The target was the RQC P-site tRNA stabilizing factor from Bacillota.

Target sequence: MRVDKFLKNSRIIKRRSVAKEACDSQRVMVNGKAAKAGTELAVGDRIDIEFGNSSISVIVDALLDSAKKDDAASMYHAIN

Starting minibinder: SEEVRKELRKVIEYLKQIIEELKKENPDMVKIFRILNKAMDFEVSEKFDRLLIQFFQTDDVEKILKISKKLLKVAEEVLEEEEEEESQ

Structure prediction before any mutation:
């Protein structure tokens, strides 16, 4: 699953165009490396998202194609 | 529609909260990101989305504050247009 689609489906960044820009602006890291919007994810991958001088860090728990709100929280867990 | 106006009022409230946080001595940028993400539930306009993208293009709090004020103005303009159409 592409990281931009994951961010949208998990509701971490609810607009896919904004998720894509976050990647293009080097705000999204996958396993410590700057991700492109098309970076493929695996379960267990770490995602770090920078905003201003802060970051949000999550671990991928599931790669669900359904964007149902109730399923979004099961896709990851936060580590900060 | 009433539902559209309700969603626009939510977006406006979220943007006001973001602006107030950005004015603080040490803004909580994680809090701002989470509020901005709630505002993304509703699609306001193409102009609004072009401004949203700019949030990720800078770390400068003063630039982020300027972008947030522009977003608020756009959302208020769209709400005013919706209220006028419903009154006619």
């Amino acid at each position: 699953m592409r990281v931009d689609k994951f961010l949208k489906n998990s509701r971490i960044i609810k607009r896919r165009s904004v998720a894509k820009e976050a990647c293009d602006s080097q705000r999204v890291m996958v396993n410590g490396k700057a991700a492109k919007a098309g970076t493929e994810l695996a379960v267990g991958d770490r995602i770090d998202i920078e905003f201003g001088n802060s970051s949000i860090s999550v671990i991928v728990d599931a790669l669900l194609d359904s964007a149902k709100k109730d399923d979004a929280a099961s896709m990851y867990h936060a580590i900060n | 529609s009433e539902e559209v106006r309700k969603e626009l009022r939510k977006v406006i409230e979220y943007l006001k909260q973001i602006i107030e946080e950005l004015k603080k001595e040490n803004p909580d940028m994680v809090k701002i990101f989470r509020i901005l993400n709630k505002a993304m539930d509703f699609e306001v306009s193409e102009k609004f989305d072009r401004l949203l993208i700019q949030f990720f293009q800078t770390d400068d709090v003063e630039k982020i504050l300027k972008i947030s004020k522009k977003l608020l103005k756009v959302a208020e303009e769209v709400l005013e247009e919706e209220e006028e159409e419903e009154s006619q």

All structures and binding outcomes described here were predicted by computation, and none was measured.

## Step 1: M40Q/F55M

The swaps M40Q/F55M were computed to be roughly neutral. In the binder's helix 2, M40 had rested against target R15 and V18, with a backbone hydrogen bond to R15. Glutamine kept that bond and traded the V18 contact for interactions with target K14. In helix 3, M55 touched target F51 as the phenylalanine had. The starting design remained the template, the best design so far and the basis for the next step.

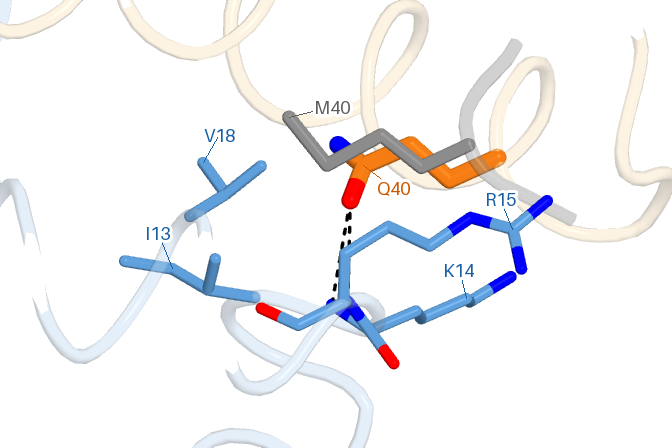
M40Q near target I13, K14, R15 and V18, with the old side chain gray, the new one orange and target residues blue. The close-ups each come from a single predicted structure, whose polar contacts are dashed; some don't hold up in repeat predictions, and the text doesn't count them.

## Step 2: E2L/V44E

E2L/V44E was expected to help greatly, and it became the template. Neither position 2, in helix 1, nor position 44, in a loop, had steady contact with the target before or after. Elsewhere, binder V30 gained contact with target S54 and S55, while binder I32 and F55 left target F51. The contacts did not explain the gain, and neither swap could be credited alone.

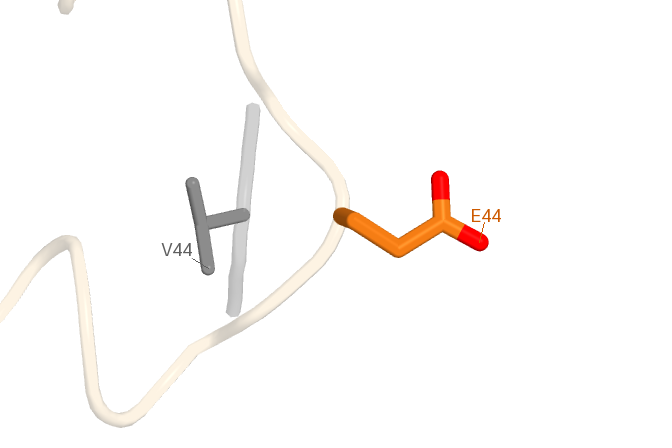
V44E, with no target residue near enough to draw.

## Step 3: K38N/D59S

K38N/D59S was computed to be strongly unfavorable. In helix 2, N38 formed a hydrogen bond to target K14, which the lysine had only grazed. Loop residue D59, however, had made a salt bridge with target R27, and the small, uncharged serine merely touched target G52. Losing that charge pair was a plausible cause, though the swaps were not separated.

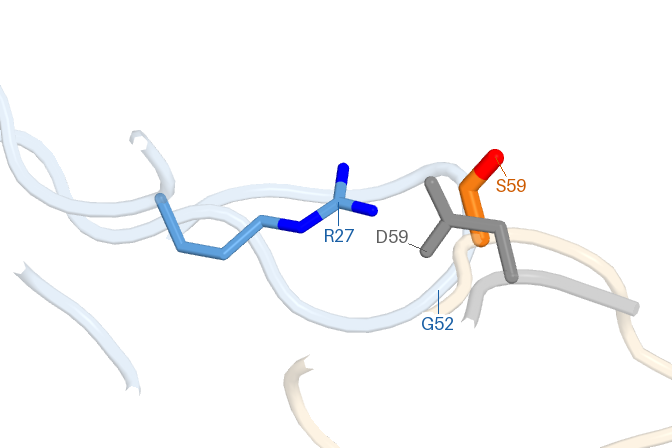
D59S with target R27 and G52.

## Step 4: M40Q

Made alone on the current template, M40Q was expected to hurt badly. Glutamine lay against target K14 and R15 but lost the contact with V18, and the backbone hydrogen bonds from binder positions 40 and 42 to R15 disappeared. Both bonds had survived in step 1, so glutamine's effect seemed to depend on whether the surrounding design kept this stretch seated against R15.

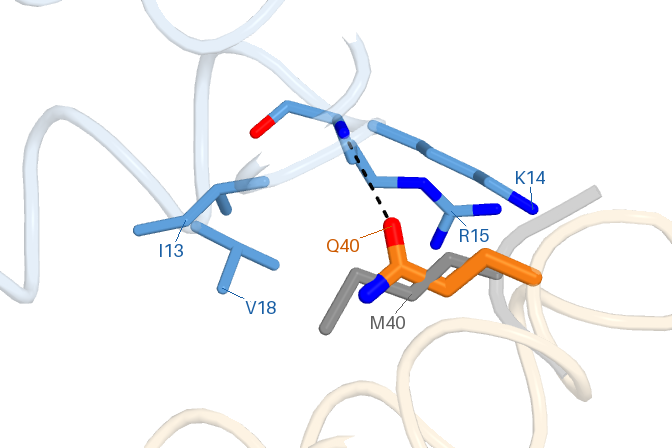
M40Q beside target I13, K14, R15 and V18.

## Step 5: M40Y

For M40Y, the computed effect was highly unfavorable. Tyrosine touched target K14 and R15, but the V18 contact and the same backbone bonds to R15 were lost. A bulky, rigid ring probably fitted less well than flexible methionine where the binder's backbone had to approach the target.

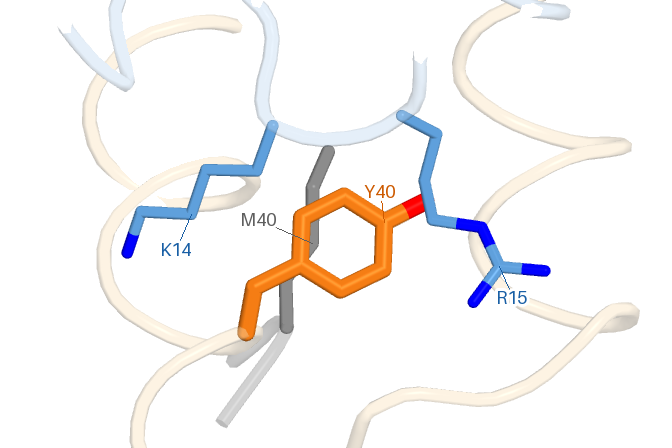
M40Y with target K14 and R15, the old binder laid onto the new pose.

## Step 6: N37H

N37H was expected to hurt considerably. From helix 2, asparagine had hydrogen-bonded to the backbone of target R11, I12 and K14. The histidine side chain kept the bonds to R11 and I12, but only its backbone bonded to K14. Nearby, binder D41 lost its salt bridge with target R11. The compact amide, able to donate and accept hydrogen bonds, apparently matched this target loop better than a ring did.

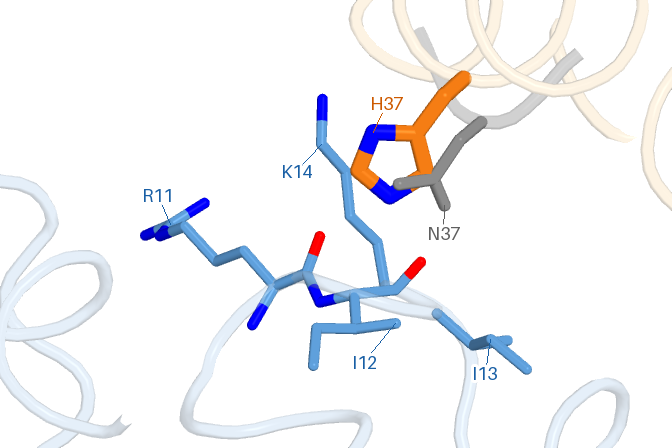
N37H with target R11, I12, I13 and K14.

## Step 7: D59Q

The swap D59Q was computed to be unfavorable. Glutamine still lay against target R27, but without a negative charge it could not form the salt bridge. It seemed to offer too little in exchange.

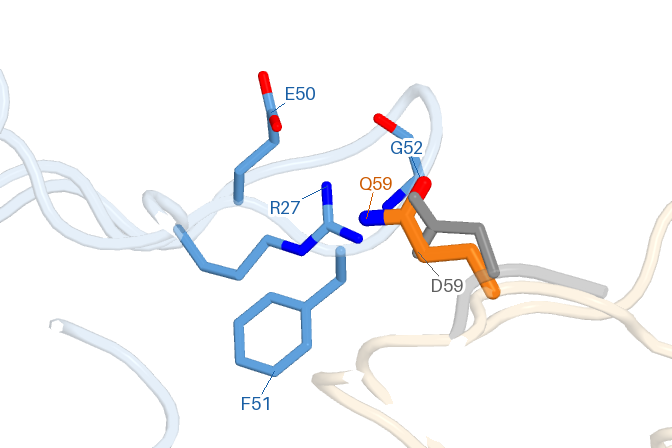
D59Q with target R27, E50, F51 and G52.

## Step 8: N37H/Q57E

Together, N37H/Q57E were expected to hurt severely. H37 bonded to target K14 but no longer to the backbone of R11 or I12. In helix 3, Q57 had touched target E21, and glutamate placed a like charge beside it. Repulsion may have added to the penalty, but N37H had already been costly alone.

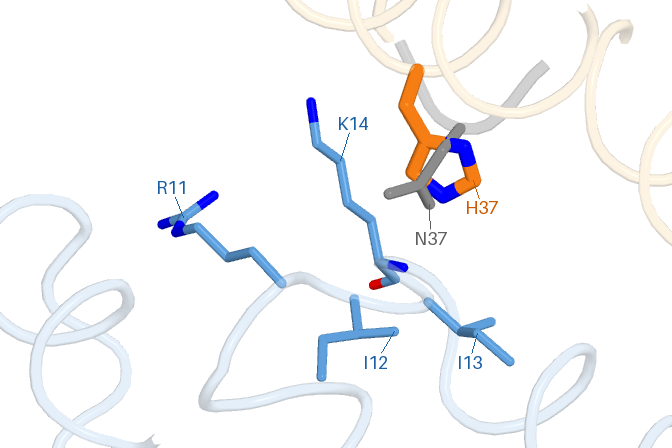
N37H beside target R11, I12, I13 and K14.

## Step 9: F33D/N37Q

F33D/N37Q was computed to be very unfavorable. The variant could not be placed reliably on the target, so its contacts were unknown. In the template, F33 of helix 2 sat against hydrophobic target residues I13, F51 and I56, a poor setting for a charged aspartate. Glutamine also lengthened the side chain that bonded to the target's backbone from position 37. Either swap could have been responsible.

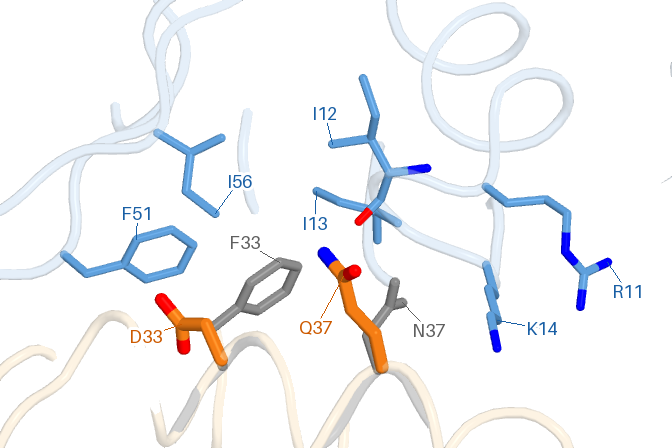
F33D/N37Q laid onto the earlier design's pose, with target R11, I12, I13, K14, F51 and I56.

## Step 10: D59M

D59M was expected to help and was carried into the template. Methionine gave up the salt bridge but lay against both target R27 and F51. Unlike glutamine or serine, it reached the aromatic ring, suggesting that hydrophobic contact could more than replace the charge pair. The gain came even though binder M40 left target V18 and binder F42 lost its bond to R15, so neither contact appeared essential.

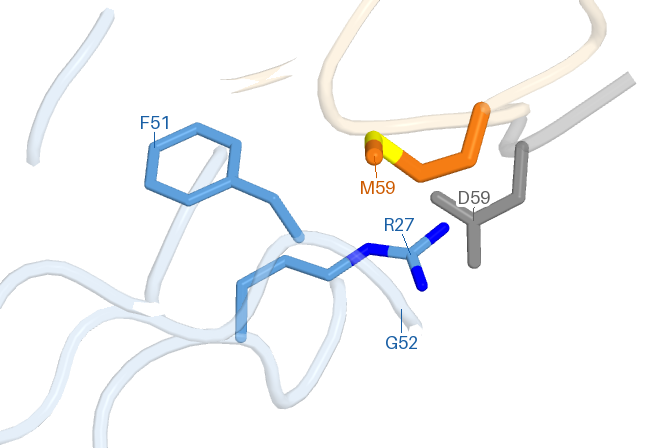
D59M with target R27, F51 and G52.

## Step 11: K73A

K73A was computed to make little difference, and the template was kept. This helix 4 position had no steady target contact as lysine or alanine. Binder D41 regained a salt bridge with target R11, lost in the previous step, without evident benefit.

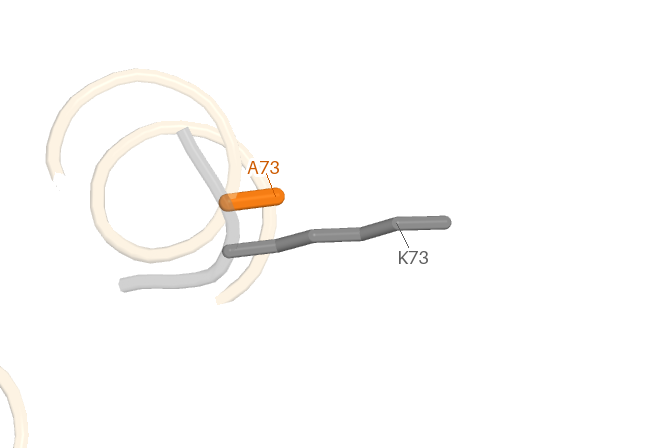
K73A, with no target residue within drawing range.

## Step 12: M29S

With M29S, the change was expected to hurt. Methionine in helix 2 had only brushed target F51, and serine did contact it, while binder Q57 lost its backbone hydrogen bond to target R27. The contacts gave no clear explanation, though serine's weaker preference for helices may have mattered.

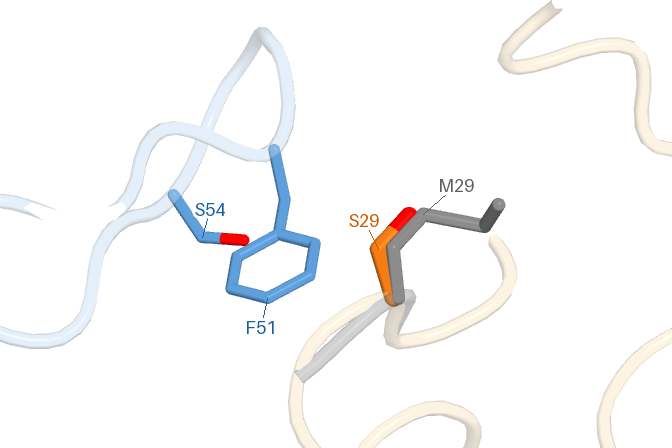
M29S with target F51 and S54.

## Step 13: N26T

The computed effect of N26T was about neutral, leaving the template unchanged. This loop asparagine had made only glancing contact with target N53, and threonine made no lasting contact, so there was probably little to lose.

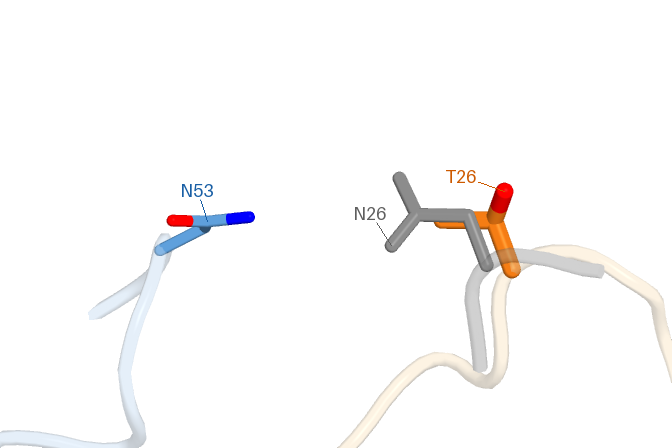
N26T with target N53.

## Step 14: I53K

I53K was computed to be favorable and joined the template. In helix 3, isoleucine had touched target V18 and E21. Lysine kept both contacts and extended to target S17, forming a hydrogen bond. Its hydrocarbon stem and polar tip likely suited this mixed surface. A positive charge near E21 may also have contributed, although no salt bridge was seen.

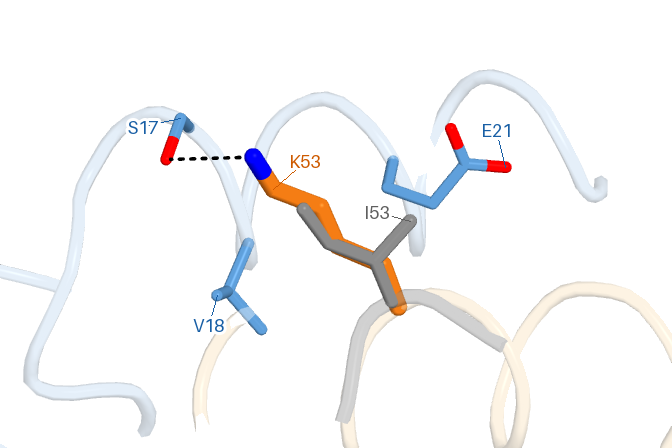
I53K with target S17, V18 and E21.

## Step 15: M40Y/Q57Y

The pair M40Y/Q57Y was expected to hurt substantially. Y40 still touched target R15 but lost the backbone hydrogen bond to it and the contact with K14. Y57 kept a backbone bond to target R27 but lost glutamine's hydrogen bond and contact with E21. Since M40Y had fared poorly alone, the share due to Q57Y was unclear.

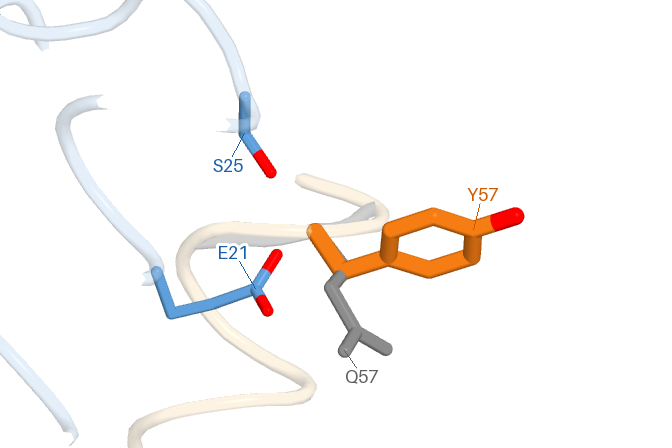
Q57Y with target E21 and S25.

## Step 16: Q57R/K70E

Q57R/K70E was expected neither to help nor to hurt appreciably. Arginine replaced the hydrogen bond to target E21 with a salt bridge and retained the backbone bond to R27. Position 70, in helix 4, had no steady target contact either way. The new charge pair may simply have been an even trade, though K70E could have masked an effect. The template stayed as it was.

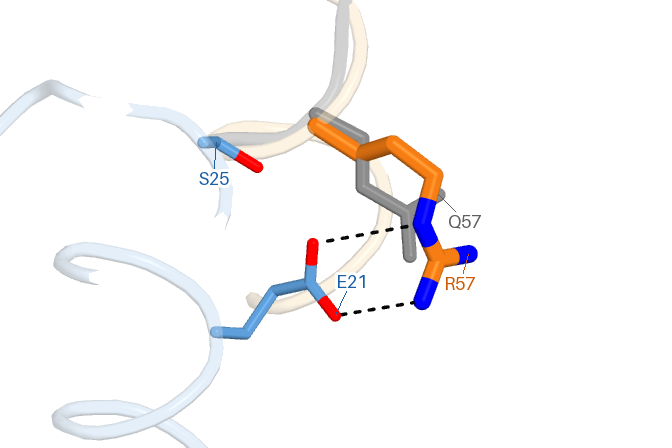
Q57R with target E21 and S25.

## What the predictions favored

The best design was the template from step 14, carrying E2L/V44E/I53K/D59M. It was computed to be far more favorable than the start, with a confidently predicted interface.

Final minibinder: SLEVRKELRKVIEYLKQIIEELKKENPDMVKIFRILNKAMDFEESEKFDRLLKQFFQTMDVEKILKISKKLLKVAEEVLEEEEEEESQ

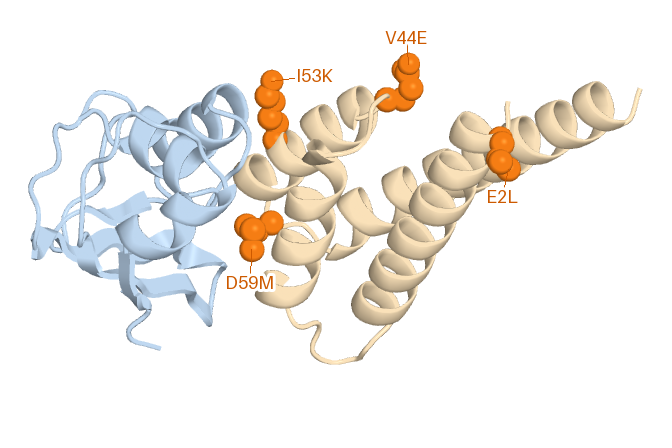
The final complex, with the target pale blue, the binder pale orange and side chains that differ from the start as orange spheres.

The predictions favored hydrophobic side chains over the target patch formed by I13, I49, F51 and I56, supplied by binder V30, F33, F55 and F56. Of these, V30 and F56 were never swapped, so their roles rested on contacts alone. Methionine at binder position 59 extended this cover across target R27 and F51 and outperformed aspartate, whereas neutral polar residues fared worse.

Along the target loop from R11 to R15, the predictions favored a compact asparagine at binder position 37 to bond with the backbone, and a flexible methionine at 40 that preserved its own backbone bond to R15. Acidic binder residues D41 and D49 paired with the loop's positive charges. Facing target S17, V18 and E21, lysine was preferred to isoleucine at position 53, while glutamine or arginine appeared acceptable at 57.

The choices to avoid were histidine at binder position 37, tyrosine at 40, glutamine at 59, serine at 29 and, on the improved template, glutamine at 40. Aspartate at 33 and glutamate or tyrosine at 57 were suspect, but were tried only alongside other swaps. Positions outside the interface also deserved attention, since the largest predicted gain came from a pair with no steady target contact.